User: What surface does this nanobody cover on its target, methionine synthase from Bacillota?

Target sequence: MTTLEELRQAIENGHPRDAQFLVSRALEEHIKPSLIVDQAMVPAMKTVGEYYKQNDADIPRILAAARSVRKGFDILEEKCGAMEEQSIGTVILGTVEGDLHDVGKNIVAIMFRSAGFKVIDLGVDISEKQFLKAVRDNPEVSIVCISSLLTTSIPEMQQVVKSLRRHDKEHRLKIMVGGGAVTQEFADTIGADAYTESAVDAAEKAKTFII

Starting nanobody: QVQLVESGGALVQPGGSLRLSCAASGFSLGLYSVRWYRQAPGKEREWVAAITAIEERTTYEDSVKGRFTISRDDARNTVYLQMNSLKPEDTAVYYCAAENELLELFGLGEPGELHWGQGTQVTVSS

Predicted structure:
Amino acid sequence: MTTLEELRQAIENGHPRDAQFLVSRALEEHIKPSLIVDQAMVPAMKTVGEYYKQNDADIPRILAAARSVRKGFDILEEKCGAMEEQSIGTVILGTVEGDLHDVGKNIVAIMFRSAGFKVIDLGVDISEKQFLKAVRDNPEVSIVCISSLLTTSIPEMQQVVKSLRRHDKEHRLKIMVGGGAVTQEFADTIGADAYTESAVDAAEKAKTFII
Amino acid sequence: QVQLVESGGALVQPGGSLRLSCAASGFSLGLYSVRWYRQAPGKEREWVAAITAIEERTTYEDSVKGRFTISRDDARNTVYLQMNSLKPEDTAVYYCAAENELLELFGLGEPGELHWGQGTQVTVSS
């Protein structure tokens, strides 16, 4: 089995130390972080998610799979943080105020960096004022990605988009929204330039905004 | 029926301590991440602290770091917020909220929802 096949199985079977080791091995084999995420991590997460939906799901195994996912992403974040001296563009990325979910945002960050973007990752629970400050402090930024996984945080996303539009009279910013609480219809309503259903696909969508 | 009930709110002097409890009934907190929020009069609700079910990872808002500690006791189905070195600025209604961590982590295509408690009043006054 390939390293990515072994990694996928280690996550699905709930082997956190193996997952951690196999992510490191994949990086040593010069496998791109985006491929590790797209071909191993996310498919394994989907398989576990589908298994969890079953009535007789083995909860201890699923919790071990959850630990395996966390350990794998911890390695990716540790070893693949900021690496870009030259980039095809700069993206501001954050999860809206009131929302502490980071897994989808972190996948987006990895995919953007692998596609050649410089990522300014604001983190989670980011206020309207913090998004505005980040755009002001980084005039080279052309894309702002906003994430929300909680339905109670959706009004804050709308406020952020409204605020960014008010302060971007030349329409130089492309605003992307995503996360489990976001729909295409809502994205259209608030005037976002793109909605992505999948964090894995966000970087490819963002490329359509560059040159 | 799914319920979260906060308790432990009281009037205390500046520099004092309180321990808040968030007890769940009708479901097991063992699969849930739990967050404490607070809302002062005339202000928006703000996040204070969080603890995950998986590996019990904790995070804190900057103004409470070093003073507040969140912990969990899954056998008692309860999460605690230990608040030390209390300041008048900590006066608020404190709420706990819980979310199924497996849905959060695995992105099952459904939006996450927080289950909220009713709140407990903390007043820090001389």

Reply: It covers a largely hydrophobic helical face, including target Met45, Tyr52 and Ala66, and a neighboring region around Gly98, His101 and Leu149 to Thr152. Each chain is numbered sequentially, without antibody numbering. All structures and binding effects here come from computation rather than experiment.

User: What does N100D/E104A do to the nanobody?

Reply: In CDR3, Asn100 hydrogen-bonds to target Tyr52, and Glu104 rests against target His101. The predicted effect is large and positive, so this variant becomes the parent sequence. Asp100 keeps the hydrogen bond and also packs against Tyr52, Ala104 meets target Leu149, and binder Arg35 and Trp47 gain contacts with target Gly98 and Glu97. A small nonpolar residue may suit the Leu149 surface, though neither substitution is tested alone.

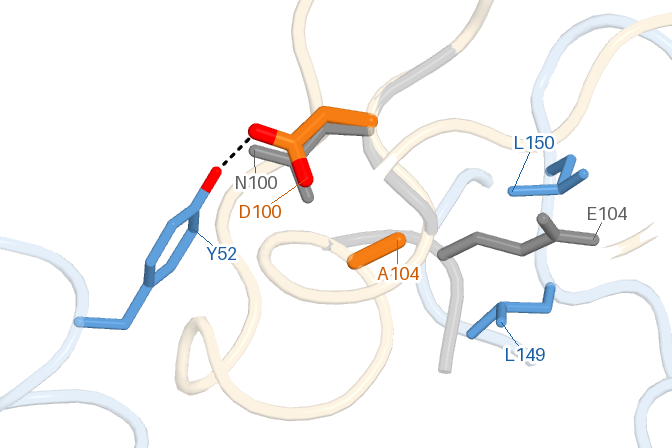
N100D/E104A near target Tyr52, Leu149 and Leu150, with old side chains gray, new ones orange and target residues blue. Here and below, any dashes link polar atoms that lie close in one sampled model; the text goes by what most predictions agree on, which may be fewer bonds.

User: And E99H/L102V?

Reply: Binder Glu99 hydrogen-bonds to the backbones and side chains of target Thr151 and Thr152, while Leu102 touches target Ile62 and Leu63. The pair is predicted to impair binding. His99 lies against target Leu149 and Leu150 without those bonds, and Val102 reaches only Ile62. Either loss could matter.

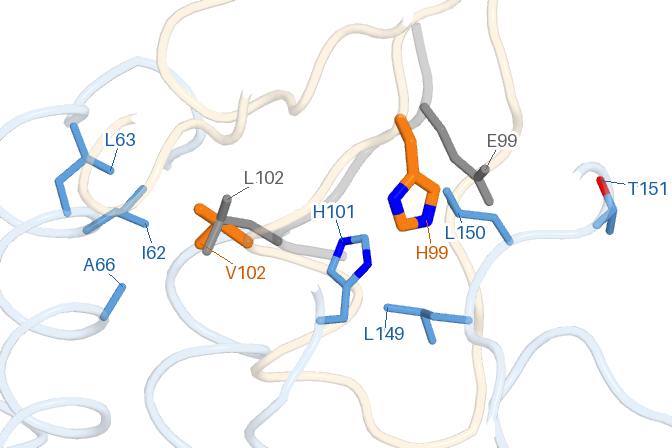
E99H/L102V with target Ile62, Leu63, Leu150 and Thr151.

User: What about S33L/L103Y?

Reply: Ser33 in CDR1 grazes target His101 and Leu150, and Leu103 contacts target Tyr52 and Lys53. The predicted effect is negative. Leu33 settles against Leu150, while Tyr103 retains only Lys53. These modest changes do not clearly explain the result.

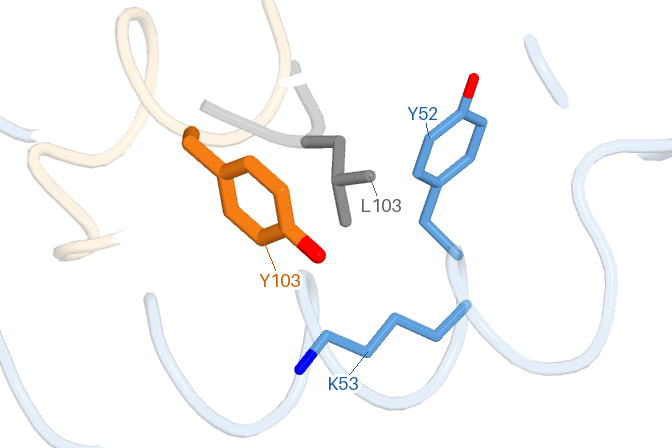
L103Y beside target Tyr52 and Lys53.

User: How does R35N/D100I fare?

Reply: Arg35 in CDR1 bonds to the target backbone at Gly98 and Thr152 and forms a salt bridge with Glu156. Binder Asp100 bonds to target Tyr52. This variant is predicted to impair binding severely. No reliable pose emerges, so the loss of these polar anchors is only a plausible cause.

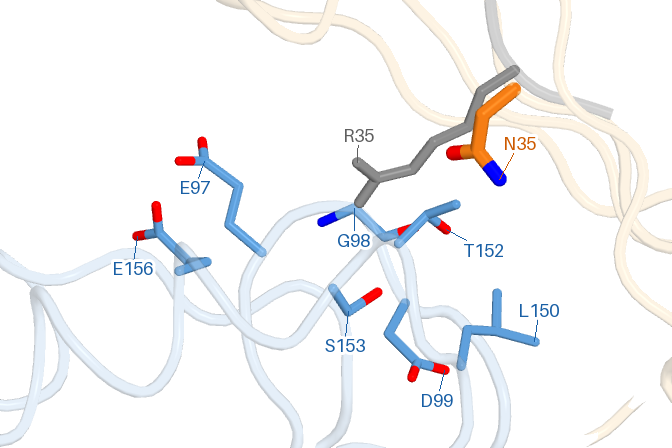
R35N with target Gly98, Thr152 and Glu156.

User: What happens with T58R/T59R?

Reply: In CDR2, Thr58 skims target Leu100, while Thr59 contacts target Gly98 and Leu100 and hydrogen-bonds to Asp125. The predicted effect is strongly negative. Arg58 remains peripheral, and Arg59 forms a salt bridge with Asp125 but leaves Gly98. The charge pair may not make up for threonine's compact fit.

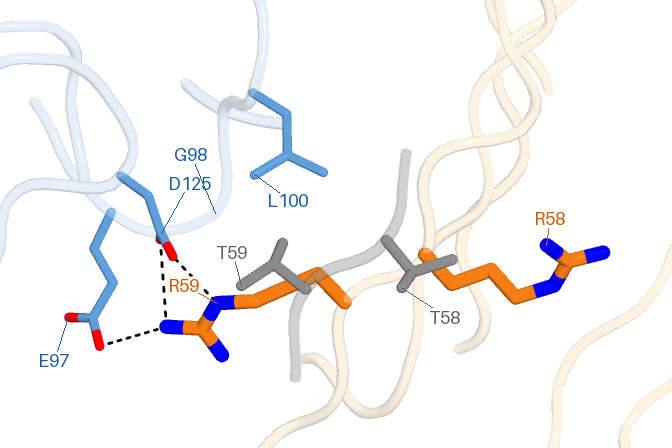
T58R/T59R near target Gly98, Leu100 and Asp125.

User: And L108W/L114Y?

Reply: These CDR3 leucines lie against target Lys46 and Thr152, respectively. Replacing them is predicted to impair binding greatly. Trp108 hardly reaches Lys46, and Tyr114 contacts target Thr151 instead, suggesting that one or both rings fit less well than leucine.

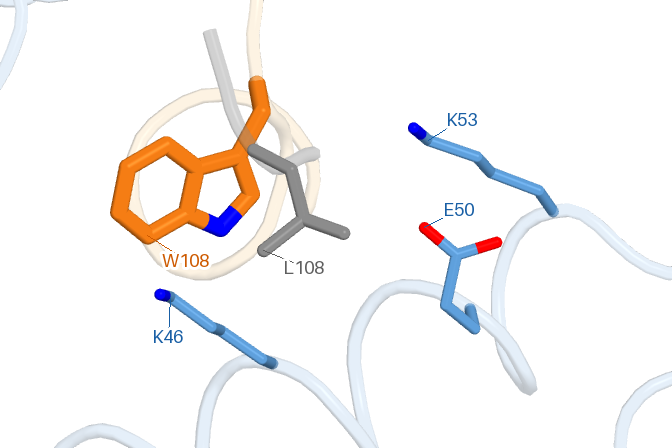
L108W beside target Lys46, Glu50 and Lys53.

User: What does E101R/L103R do?

Reply: Binder Glu101 hydrogen-bonds to target His101, and Leu103 sits against target Tyr52 and Lys53. The predicted effect is large and negative. The model cannot place this variant with confidence. Losing the hydrogen bond or bringing positive charge near Lys53 might be responsible.

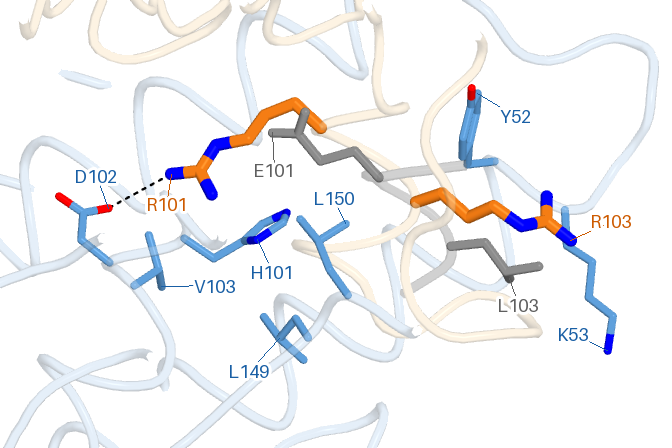
E101R/L103R with target Tyr52, Lys53 and His101.

User: How about E99H/E110R?

Reply: Binder Glu99 holds target Thr151 and Thr152, and Glu110 in CDR3 forms a salt bridge with target Lys53. Together the substitutions are predicted to impair binding sharply. His99 touches only target Leu150, Arg110 brushes target Gly180, and binder Arg35 loses its bridge to target Glu156. Giving up these polar links probably explains the drop.

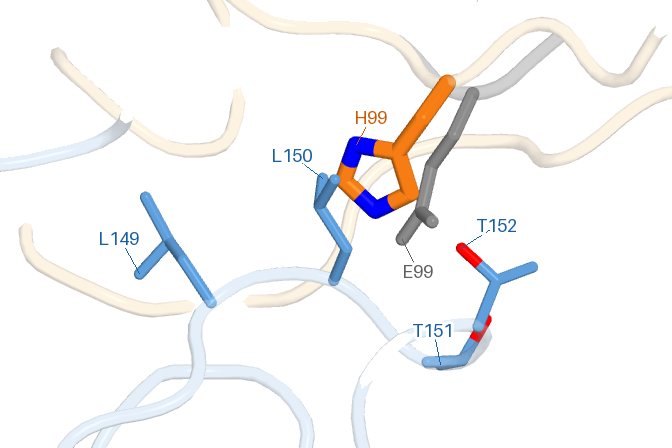
E99H near target Leu150, Thr151 and Thr152.

User: And F106H/L114Y?

Reply: Phe106 in CDR3 nestles among target Met45, Val48, Gly49 and Ala66, while Leu114 touches target Thr152. Here the predicted effect is strongly negative. There is no dependable pose to inspect. Polar histidine probably suits that hydrophobic patch poorly, but L114Y may also contribute.

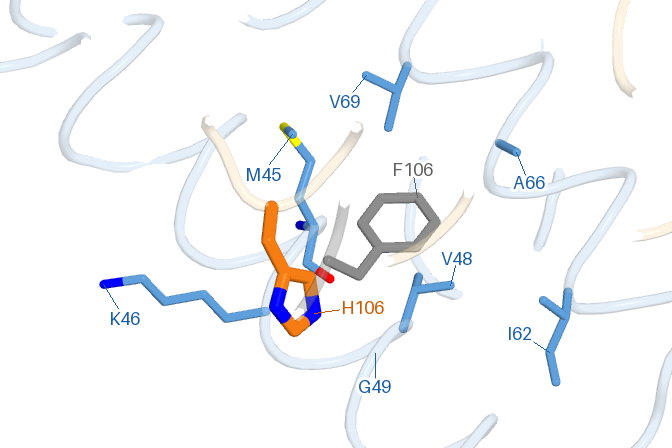
F106H among target Met45, Val48, Gly49 and Ala66.

User: What comes of A53D/E101T?

Reply: Ala53 in CDR2 lightly touches target Leu63, and binder Glu101 bonds to target His101. The variant is predicted to impair binding greatly. Asp53 gains a salt bridge with target Arg70, but Thr101 meets His101 without a hydrogen bond, and binder Asp100 loses target Tyr52. The CDR3 losses appear to outweigh the gain.

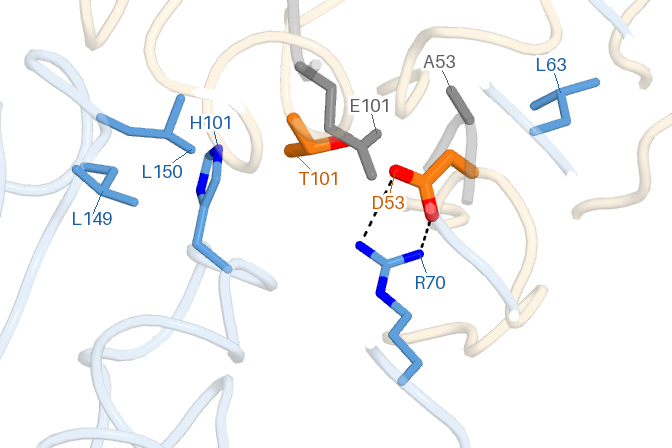
A53D/E101T with target Leu63, Arg70 and His101.

User: What about A104H/L108W?

Reply: Binder Ala104 contacts target Leu149, and Leu108 contacts target Lys46. The predicted effect is negative. His104 bonds to the Leu149 backbone and also reaches target Leu150 and Ala181, whereas Trp108 merely grazes target Met45. Tryptophan makes little contact in either variant containing it, so it may be the liability, leaving histidine's own effect unknown.

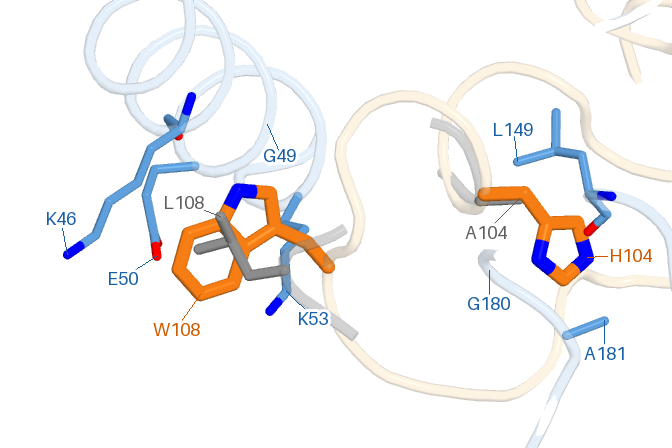
A104H/L108W near target Lys46, Leu149 and Ala181.

User: How does R57S/L103F compare?

Reply: Arg57 in CDR2 bonds to the backbone of target Leu100 and lies against target Arg70 despite their like charges. Binder Leu103 touches target Tyr52 and Lys53. This pair is predicted to impair binding. Ser57 has no lasting contact, and Phe103 only skims Tyr52, so lost packing may cost more than relieving the repulsion gains.

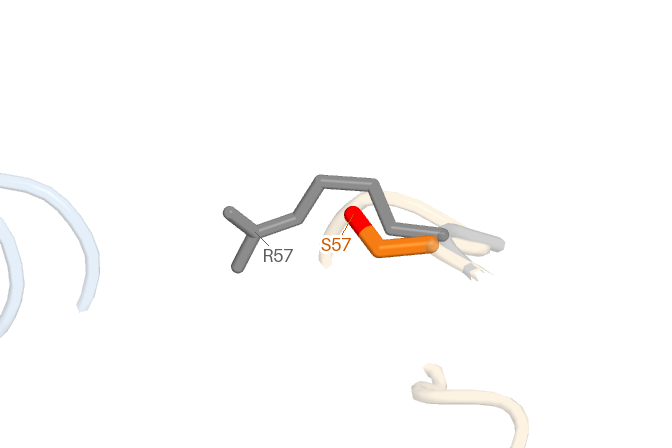
R57S, with no target residue close enough to be drawn.

User: And L103W/L105F?

Reply: Binder Leu103 rests on target Tyr52 and Lys53, and Leu105, also in CDR3, on target Val103. The predicted effect is positive, and this variant becomes the parent sequence. Trp103 lies over target Gly49, while Phe105 reaches target Ala66, Val69 and His101. Binder Trp47 gains a hydrogen bond to target Glu156, although Arg57 loses its backbone bond. The target's small glycine and alanine may leave room for rings, but the credit belongs to the pair.

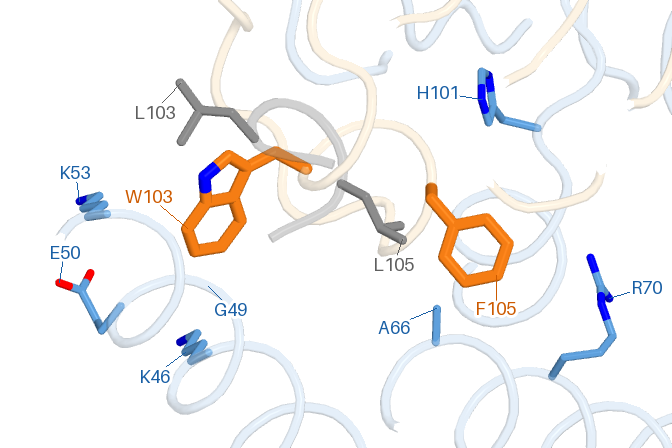
L103W/L105F with target Gly49, Ala66 and His101.

User: What does A50Q/E99M do?

Reply: Ala50 in CDR2 scarcely contacts target Gly98, and Glu99 bonds to target Thr151 and Thr152. The substitutions are predicted to impair binding severely. The pose shifts, with Gln50 brushing target Leu100, Met99 meeting target His101, and binder Arg35 leaving Gly98. Like histidine, methionine seems unable to replace glutamate's hydrogen bonds.

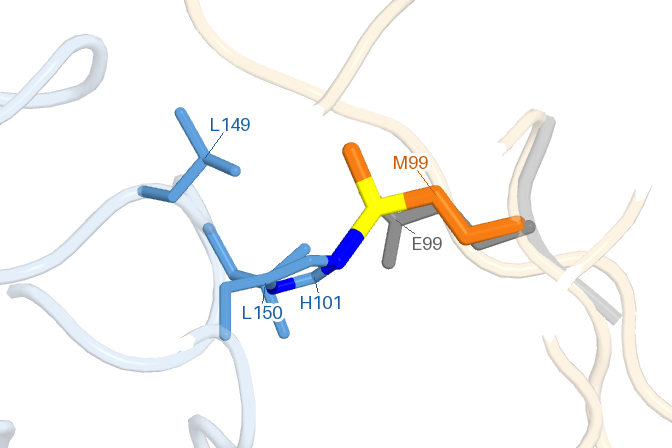
E99M beside target His101, Leu149 and Leu150.

User: And R35L/G107Q?

Reply: Binder Arg35 engages target Gly98, Thr152, Ser153 and Glu156, while Gly107 in CDR3 grazes target Gly104 and Leu149. The predicted effect is large and negative. Leu35 contacts target Leu150 and Gln107 reaches target Met45 and Ile107, but binder Trp47 and Asp100 lose their hydrogen bonds to the target. The added packing probably cannot replace the polar network around arginine.

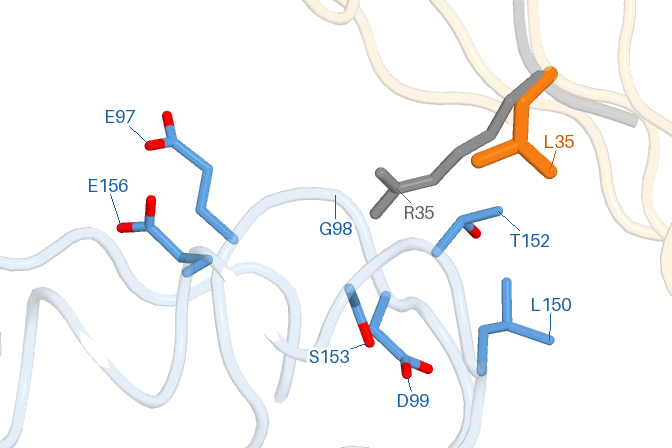
R35L near target Gly98, Leu150, Thr152 and Glu156.

User: Which design ranks highest overall?

Reply: The one carrying N100D/L103W/E104A/L105F. These substitutions are predicted to improve binding greatly over the start, and the interface is modelled with confidence.

Its sequence: QVQLVESGGALVQPGGSLRLSCAASGFSLGLYSVRWYRQAPGKEREWVAAITAIEERTTYEDSVKGRFTISRDDARNTVYLQMNSLKPEDTAVYYCAAEDELWAFFGLGEPGELHWGQGTQVTVSS

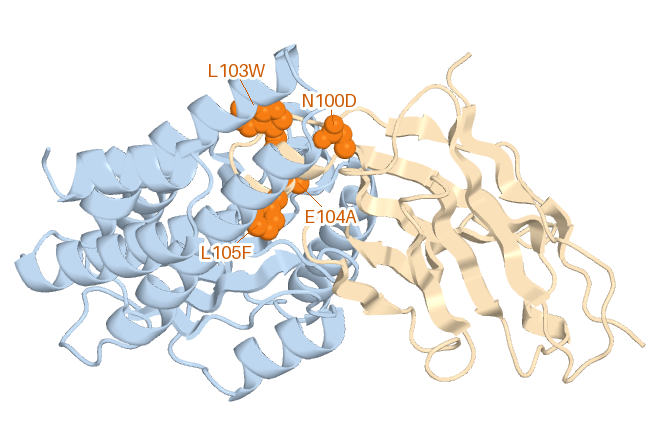
The whole complex, with the target pale blue, the binder pale orange and side chains that differ from the start as orange spheres.

User: What does this target want from a binder?

Reply: The predictions favor hydrophobic cover for the helical face, supplied by binder Leu31, Ile54, Leu102 and Leu108 and the aromatic Trp103, Phe105 and Phe106, with Ala104 against the neighboring loops. They also favor specific polar partners: Arg35 for target Gly98, Thr152 and Glu156, Glu99 for target Thr151 and Thr152, Asp100 for target Tyr52, Thr59 for target Asp125, and Glu101 beside target His101.

They disfavor trading those partners for extra packing or a new salt bridge. Variants with histidine at binder position 106, larger rings at 108 or 114, or added arginines also rank lower. Because substitutions come in pairs, each single-position preference remains an inference.